Biochemist: The target is a DUF4224 domain-containing protein from Endozoicomonadaceae: MADSFLLTDEEVCDITGYQKPARQMDALGRFGITAHLNARNKVVVSRRHAEDVLAGKTSQNAVLGPNLDWMES

The binder starts as this nanobody, with residues numbered sequentially along each chain: QVQLVESGGALVQPGGSLRLSCAASGFGVTMKITRWYRQAPGKEREWVAGIFRGESVTSYEDSVKGRFTISRDDARNTVYLQMNSLKPEDTAVYYCAALLQYTEDPDDTGNYWGQGTQVTVSS

Here is the predicted structure of the unmutated complex.
């Protein structure tokens, strides 16, 4: 069951094809996914945002981070 | 010259099942994001389901959740839509749309649409 608020590290690796955070960020940007690196240098992506991207509901290059998840897309 | 080709549309009775396929033709491409849309006569095209590379992250329109399953076969460069418990309101032309990326060149990408496959659910 994929009910976590954030994509897991495994999911991020799976959808991007990369393990290195910098490459993951580049790939996510090309998908139109808003993401950021946390203090531990890990990619953070909202599950809801990723699902909205699949639905074609987002604009590119939106502001990064959990604050967008508060807006309830 | 890359093309997306949908197949699997048919006439089926309510409660029946169909499996649609969306295959990317062309050498050296990867389907990075694939979406299914549908359009019934006189209505606007609506999104049905989407999948990223790798299968682990998918999303569905509410009215098809639990009935439709999107999946992919990377070896065949094909994305599937398994449609179960079909209803008359699922009748539409189904279109595949995909973001394709050529090889490892991140700048060589494009969005492509297929020509559609007709699904009719009727007694």
């Amino acid at each position: 069951m994929a009910d976590s608020f954030l994509l897991t590290d495994e999911e991020v690796c799976d959808i991007t094809g990369y393990q290195k955070p910098a490459r993951q960020m580049d790939a996510l940007g090309r998908f139109g996914i808003t993401a950021h690196l946390n203090a531990r240098n890990k990619v953070v992506v909202s599950r809801r945002h990723a699902e909205d991207v699949l639905a074609g509901k987002t604009s590119q290059n939106a502001v990064l981070g959990p604050n967008l998840d508060w807006m309830e897309s | 010259q890359v093309q997306l080709v949908e197949s699997g549309g048919a006439l089926v009775q309510p409660g029946g099942s169909l499996r649609l396929s969306c295959a990317a033709s062309g050498f050296g491409v990867t389907m990075k994001i694939t979406r299914w849309y549908r359009q019934a006569p006189g209505k606007e095209r609506e999104w049905v389901a989407g999948i990223f590379r790798g299968e682990s992250v998918t999303s569905y329109e509410d009215s098809v959740k639990g009935r439709f399953t999107i999946s992919r076969d990377d070896a065949r460069n094909t994305v599937y839509l398994q449609m179960n418990s079909l209803k008359p309101e699922d009748t539409a032309v189904y279109y595949c749309a995909a973001l394709l990326q050529y090889t490892e060149d991140p700048d060589d990408t494009g969005n492509y649409w297929g020509q559609g496959t007709q699904v009719t659910v009727s007694s």

Where do they meet?

Structural biologist: All structures and binding effects here are inferred by computation, not measured. The binder's CDR2 sets Phe52 into a hydrophobic patch of target Ile15, Phe31, Ile33, Ala50 and Leu54. CDR1 Arg35 and framework Trp47 hydrogen-bond to the target backbone around Leu54, while CDR3 Asp107 forms a salt bridge with target Arg30.

Biochemist: With that as the baseline, what does Phe52Glu/Gly54Glu do? It replaces that ring and a CDR2 glycine grazing target Asp14.

Structural biologist: It is predicted to be strongly deleterious. No reliable pose emerges, plausibly because one carboxylate faces hydrophobic side chains and the other an acid.

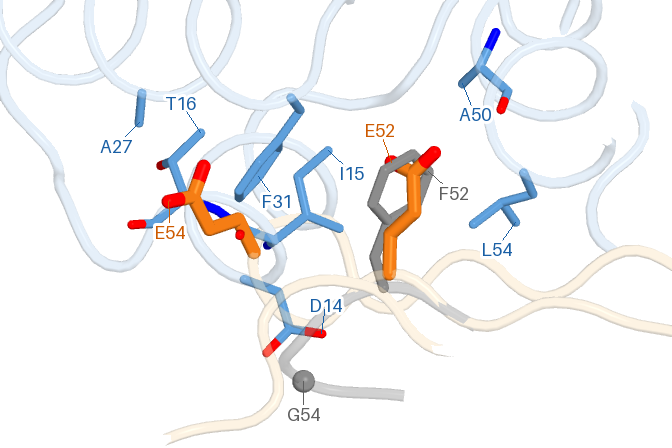
Phe52Glu/Gly54Glu overlaid on the baseline pose, with old side chains gray, new ones orange and target residues, including Asp14, Ile15 and Leu54, blue. Throughout, dashed lines are the polar contacts of just the one model drawn; only those that persist from model to model count as bonds in the text.

Biochemist: And Phe52Tyr/Val57Tyr? Val57, in CDR2, rests against target Glu11 and Ile15.

Structural biologist: That is expected to reduce affinity greatly, and the binder cannot be placed confidently. The site may not accommodate a hydroxyl at 52 or a ring at 57.

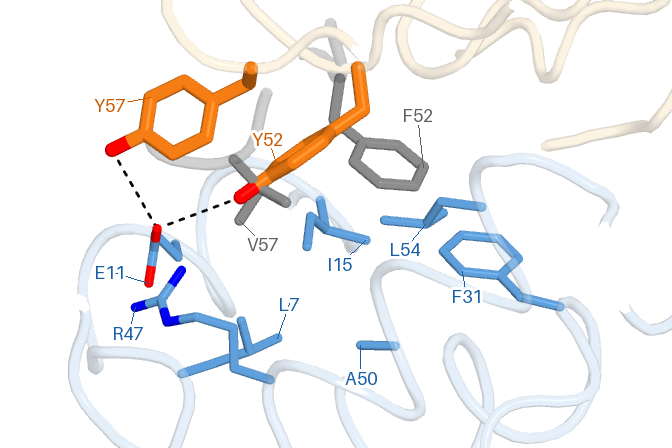
Phe52Tyr/Val57Tyr near target Glu11, Ile15 and Leu54.

Biochemist: What about Arg53Ala/Asn111Trp? CDR2 Arg53 contacts target Ile15 and hydrogen-bonds to the Asp14 backbone; CDR3 Asn111 has no steady partner.

Structural biologist: This mutant is predicted to be beneficial and becomes the baseline. Ala53 only brushes target Asp14 and Ile15, and Trp111 brushes target Asn61. Binder Ile33 and Phe52 lose packing against target Phe31, and Ser56 loses a hydrogen bond. However, Gln101 now meets target Phe31, while Pro106 and Asp107 add contacts with target Arg30. A better-seated CDR3 may explain the gain, though neither mutation alone can be credited.

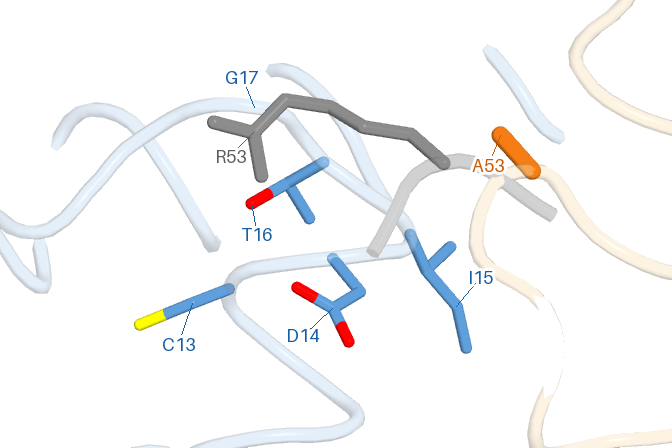
Arg53Ala beside target Asp14 and Ile15.

Biochemist: How does Ile51Pro/Phe52Tyr fare? Ile51, next to the CDR2 ring, lightly touches target Leu54.

Structural biologist: It is predicted to be highly deleterious, with no dependable pose. Proline may distort the backbone, although both mutants containing Tyr52 fare badly.

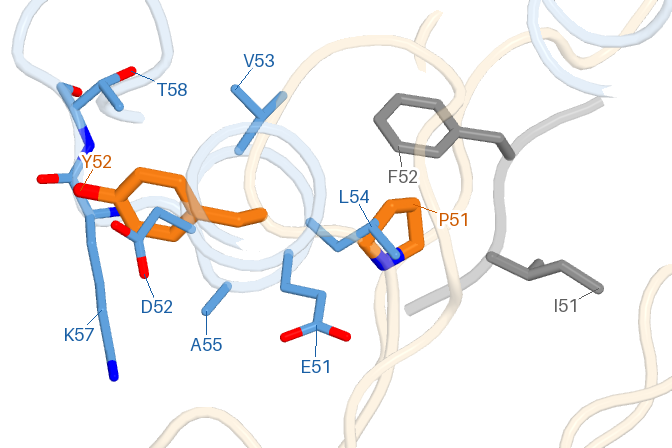
Ile51Pro/Phe52Tyr overlaid on the baseline pose near target Glu51 and Leu54.

Biochemist: Take Ile33Tyr/Thr109Ile. CDR1 Ile33 skims target Phe31, Val53, Leu54 and Asn61; CDR3 Thr109 skims target Arg30.

Structural biologist: The pair is expected to reduce affinity sharply. Both new residues pack against target Phe31, and Tyr33 hydrogen-bonds to its backbone. Yet binder Tyr95, Gln101 and Asp107 lose packing against target Trp70, Phe31 and Arg30, respectively, so the added bulk may displace existing contacts.

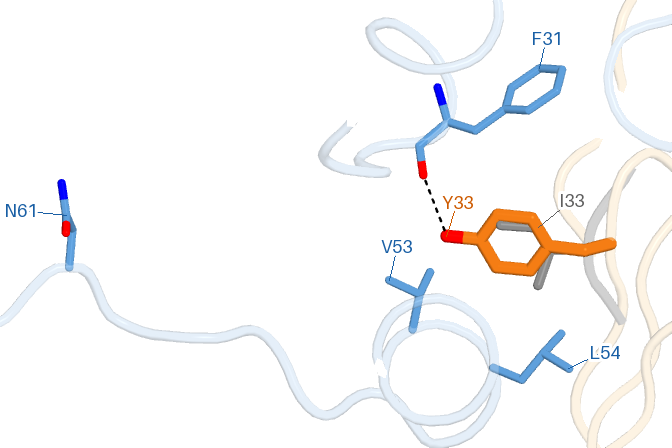
Ile33Tyr among target Phe31, Val53 and Leu54.

Biochemist: And Gly54Leu/Ser56Gly/Ser59Gly, all in CDR2? Gly54 grazes target Asp14, Ser56 grazes target Glu11, and Ser59 lies against target Glu51 and Leu54.

Structural biologist: Together they are predicted to be severely deleterious. The pose is uncertain; moving glycines around may change the loop's shape, and Gly59 has no side chain to pack.

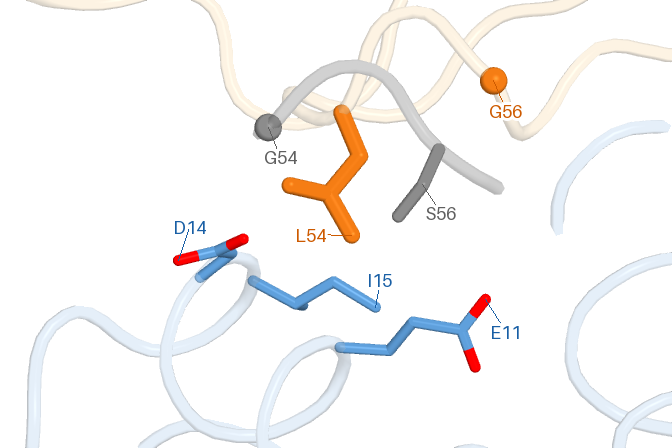
Gly54Leu/Ser56Gly near target Glu11, Asp14 and Ile15.

Biochemist: What of Ser56Asp/Val57Thr/Thr109Arg? The first two sit by target Glu11, the third by target Arg30.

Structural biologist: A large reduction in affinity is expected, and no clear pose forms. Repulsion is a plausible cause, since Asp56 and Arg109 would each approach a like charge.

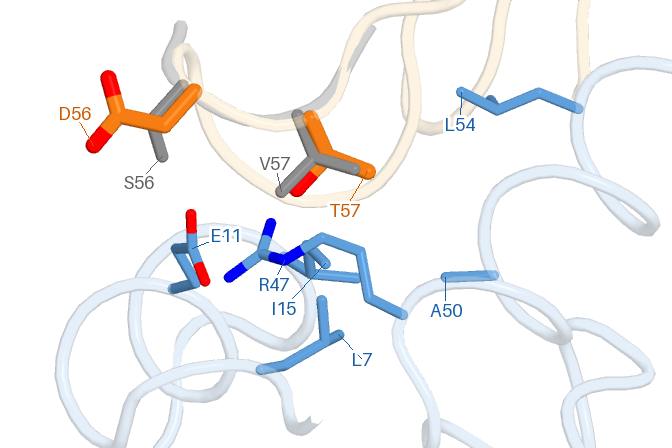
Ser56Asp/Val57Thr overlaid on the baseline pose near target Leu7, Glu11 and Ile15.

Biochemist: Consider Ala53Ser/Ser56Ala/Ser59Asp, which changes light contacts with target Asp14, Ile15 and Glu11, plus packing against Glu51 and Leu54.

Structural biologist: It is predicted to be strongly deleterious, leaving the placement unresolved. Asp59 would put an acid beside target Glu51, which may contribute.

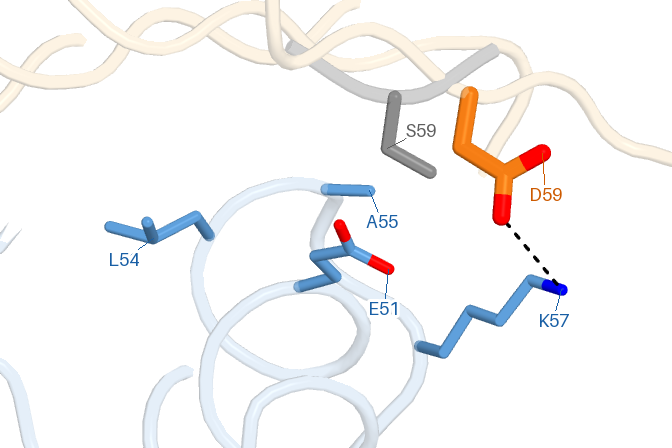
Ser59Asp beside target Glu51 and Leu54.

Biochemist: In CDR3, Asp107 pairs with target Arg30 and Trp111 brushes target Asn61. What does Asp107Ala/Trp111Asp do?

Structural biologist: It is expected to reduce affinity. Ala107 hardly reaches Arg30, and Asp111 finds no steady partner. Losing the salt bridge without replacement could matter, as could losing the ring.

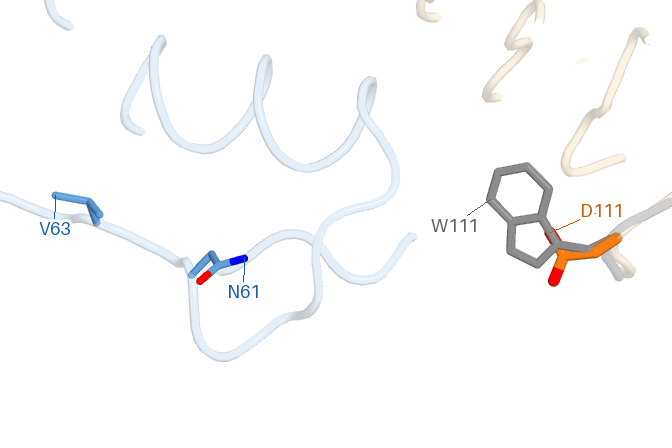
Trp111Asp near target Asn61 and Val63.

Biochemist: And Gly54His/Ser56His/Pro106Gln? The CDR2 pair grazes target Asp14 and Glu11, while the backbone of CDR3 Pro106 hydrogen-bonds to target Arg30.

Structural biologist: This is predicted to be highly deleterious. His54 meets target Asp14, His56 has no lasting contact, and Gln106 keeps the backbone bond while adding a hydrogen bond to target Tyr18. Gln101 loses its packing with target Phe31, but the contacts do not readily explain so large a drop.

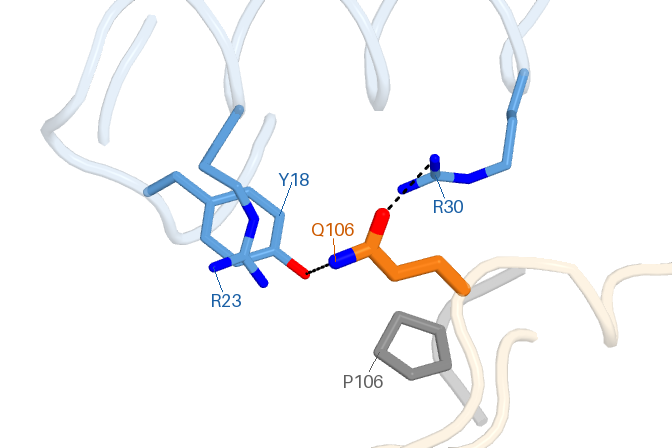
Pro106Gln with target Tyr18, Arg23 and Arg30.

Biochemist: How about Ala53Tyr/Glu55Gly/Trp111Tyr? Ala53 skims target Asp14 and Ile15, Trp111 skims target Asn61, and CDR2 Glu55 has no steady contact.

Structural biologist: Reduced affinity is expected. Tyr53 still only skims, Gly55 stays free, and Tyr111 brushes target Gln60. Binder Tyr95 loses its packing with target Trp70, but the cause remains unclear.

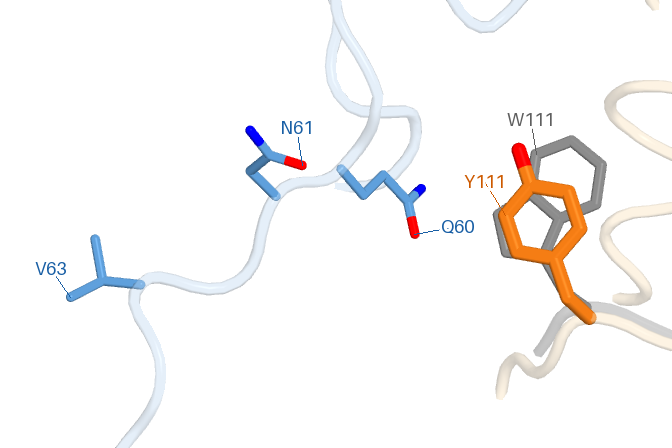
Trp111Tyr near target Gln60, Asn61 and Val63.

Biochemist: What happens with Ile33Tyr/Ser56Tyr, at the light contacts around target Phe31 and Glu11?

Structural biologist: The mutant is predicted to be severely deleterious and has no trustworthy pose. Both Tyr33 mutants fare badly, suggesting limited room there, though neither isolates that mutation.

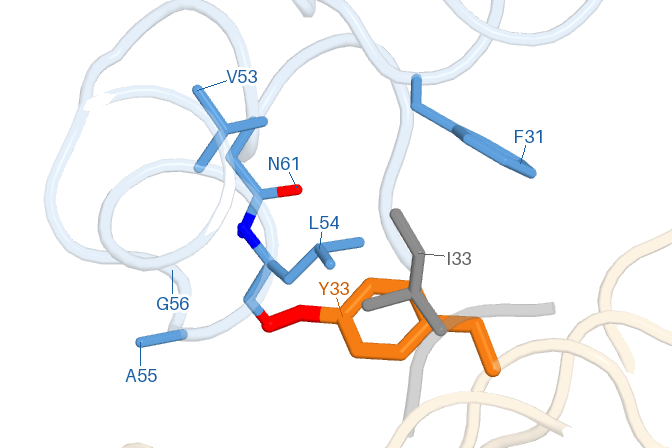
Ile33Tyr near target Phe31, Leu54 and Asn61.

Biochemist: And Arg35Tyr/Leu99Phe? Arg35 hydrogen-bonds to the backbone of target Val53, Leu54 and Asn61; CDR3 Leu99 rests on target Phe31.

Structural biologist: That is expected to reduce affinity greatly, with no settled pose. Tyrosine probably cannot reproduce arginine's several hydrogen bonds, and Phe99 may crowd the interface.

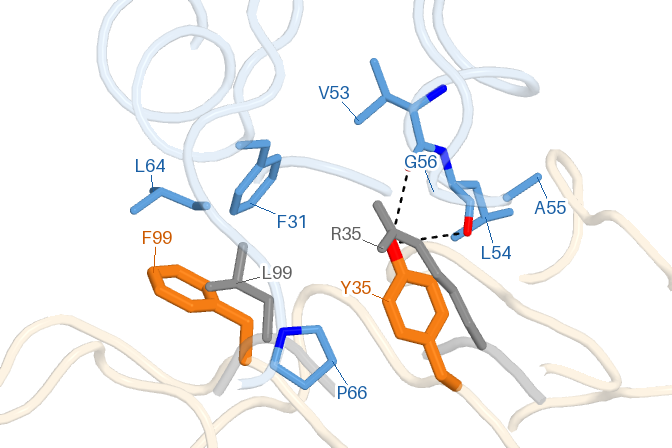
Arg35Tyr/Leu99Phe near target Phe31, Val53 and Leu54.

Biochemist: What about Ile33Val/Val57Arg? Binder Ile33 borders the hydrophobic patch, and Val57 contacts target Glu11.

Structural biologist: It is predicted to be strongly deleterious. Although arginine could pair with Glu11, no convincing pose appears. Its length, or nearby target Arg47, may interfere.

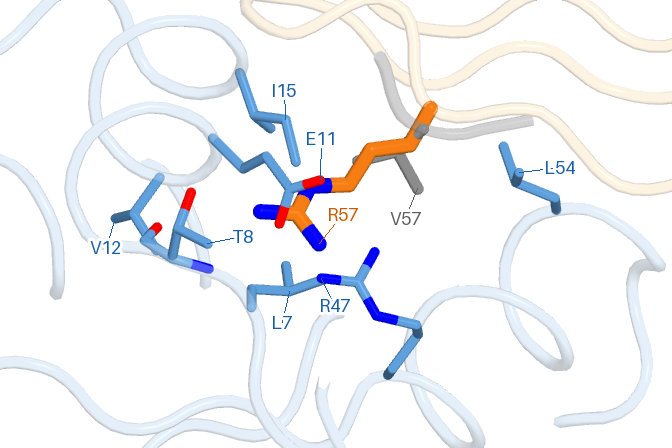
Val57Arg overlaid on the baseline pose near target Leu7, Glu11 and Arg47.

Biochemist: Take Gln101Glu/Asp107Ala in CDR3. Gln101 lies against target Phe31, and Asp107 makes the salt bridge to target Arg30.

Structural biologist: This pair is expected to enhance affinity and joins the baseline. Ala107 scarcely touches Arg30, but Glu101 takes over the salt bridge while still contacting Phe31. CDR1 Lys32 also gains a hydrogen bond to the target's Thr16 backbone. Comparison with Asp107Ala/Trp111Asp suggests that Asp107 is dispensable when another acid serves Arg30.

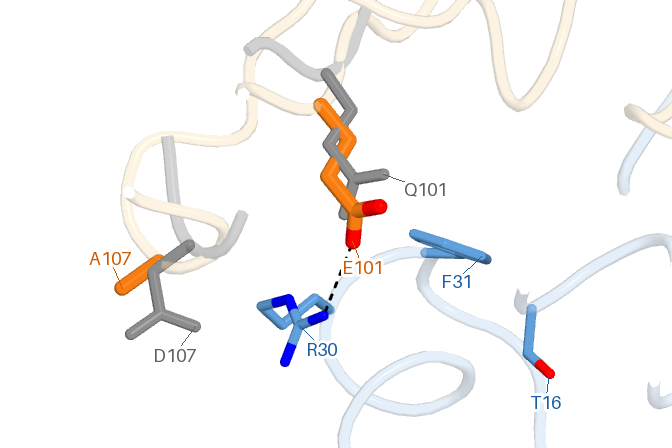
Gln101Glu/Asp107Ala with target Arg30 and Phe31.

Biochemist: And Glu55Gly/Asp108Arg/Thr109Val? Neither acid has a steady target contact, and Thr109 grazes target Arg30.

Structural biologist: The combination is predicted to be beneficial and is carried forward. Gly55 and Arg108 make no steady contact, while Val109 packs against target Arg30 and Phe31. Swapping a hydroxyl for a methyl plausibly suits that surface without adding bulk, though the charge changes may also contribute.

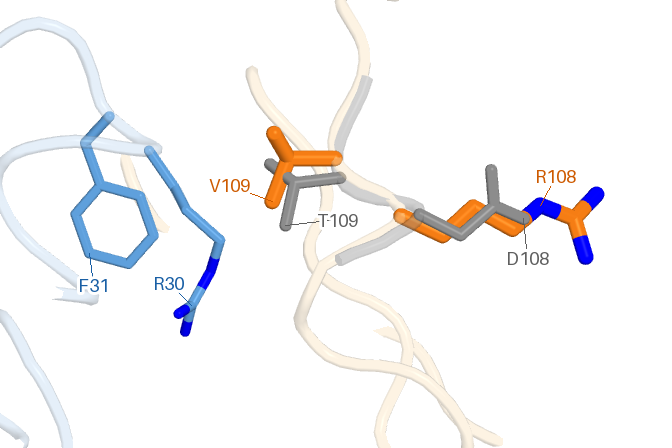
Asp108Arg/Thr109Val with target Arg30 and Phe31.

Biochemist: What does Arg35Phe/Ala53Arg do? Arg35 retains its bonds to the target backbone, and Ala53 now packs against target Ile15.

Structural biologist: A steep reduction in affinity is expected. Phe35 meets target Leu54 and Pro66, and Arg53 regains its bond to target Asp14. But the pose shifts, and binder Lys32, Ser59 and Trp113 lose contacts. Arg35's hydrogen bonds probably help hold the binder in register.

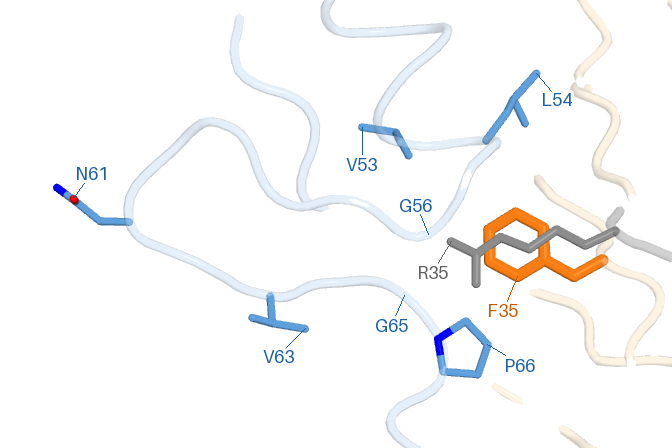
Arg35Phe among target Val53, Leu54, Asn61 and Pro66.

Biochemist: And Arg35Ser/Ser56His/Val109Glu? Besides that arginine, it changes a light touch on target Glu11 and the packing against target Arg30 and Phe31.

Structural biologist: It is predicted to be highly deleterious. His56 packs against Glu11, but Ser35 only brushes target Leu54 and Glu109 has no steady partner. Binder Ala53, Glu101 and Pro106 also lose contacts. Serine is probably too short to replace arginine, and glutamate too polar to replace valine.

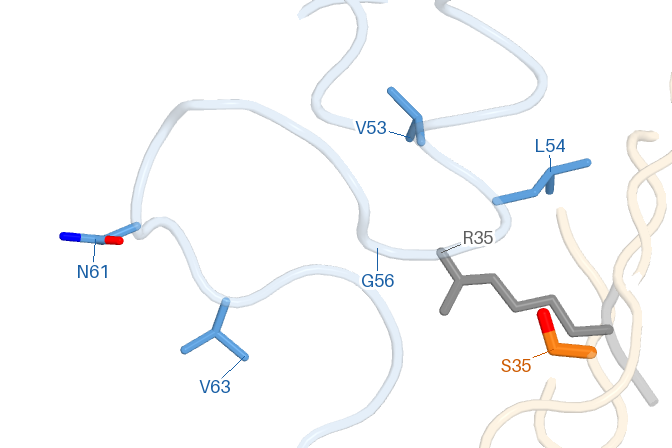
Arg35Ser near target Val53, Leu54 and Asn61.

Biochemist: Which design comes out best overall?

Structural biologist: The one carrying Arg53Ala/Glu55Gly/Gln101Glu/Asp107Ala/Asp108Arg/Thr109Val/Asn111Trp. Its interface is confidently modelled, and these mutations together are expected to enhance affinity greatly over the start: QVQLVESGGALVQPGGSLRLSCAASGFGVTMKITRWYRQAPGKEREWVAGIFAGGSVTSYEDSVKGRFTISRDDARNTVYLQMNSLKPEDTAVYYCAALLEYTEDPARVGWYWGQGTQVTVSS

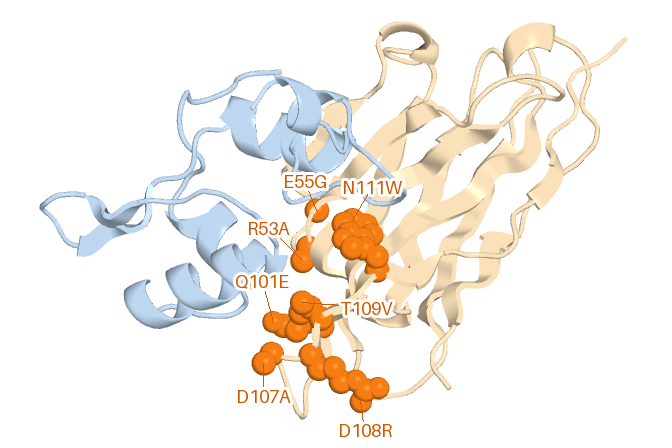
The final complex, with the target pale blue, the binder pale orange and side chains that differ from the start as orange spheres.

Biochemist: So what does this target want from a binder?

Structural biologist: The predictions favor phenylalanine at binder position 52 for the hydrophobic patch, with Arg35, Trp47 and Lys32 donating hydrogen bonds to the target backbone. They favor compact, uncharged CDR2 residues at 53, 57 and 59, against target Ile15, Glu11 and Glu51, and framework Trp113 against target Val63. Around target Arg30 and Phe31, they prefer a CDR3 offering an acid at 101, the Pro106 backbone, and aliphatic packing from Leu99 and Val109.

They disfavor replacing binder Arg35 or Phe52, putting acids beside the target's acids, and adding bulk at binder positions 33, 54 or 57, though each warning rests on combined mutations. Extra contacts are not predicted to help when they come at the cost of these anchors.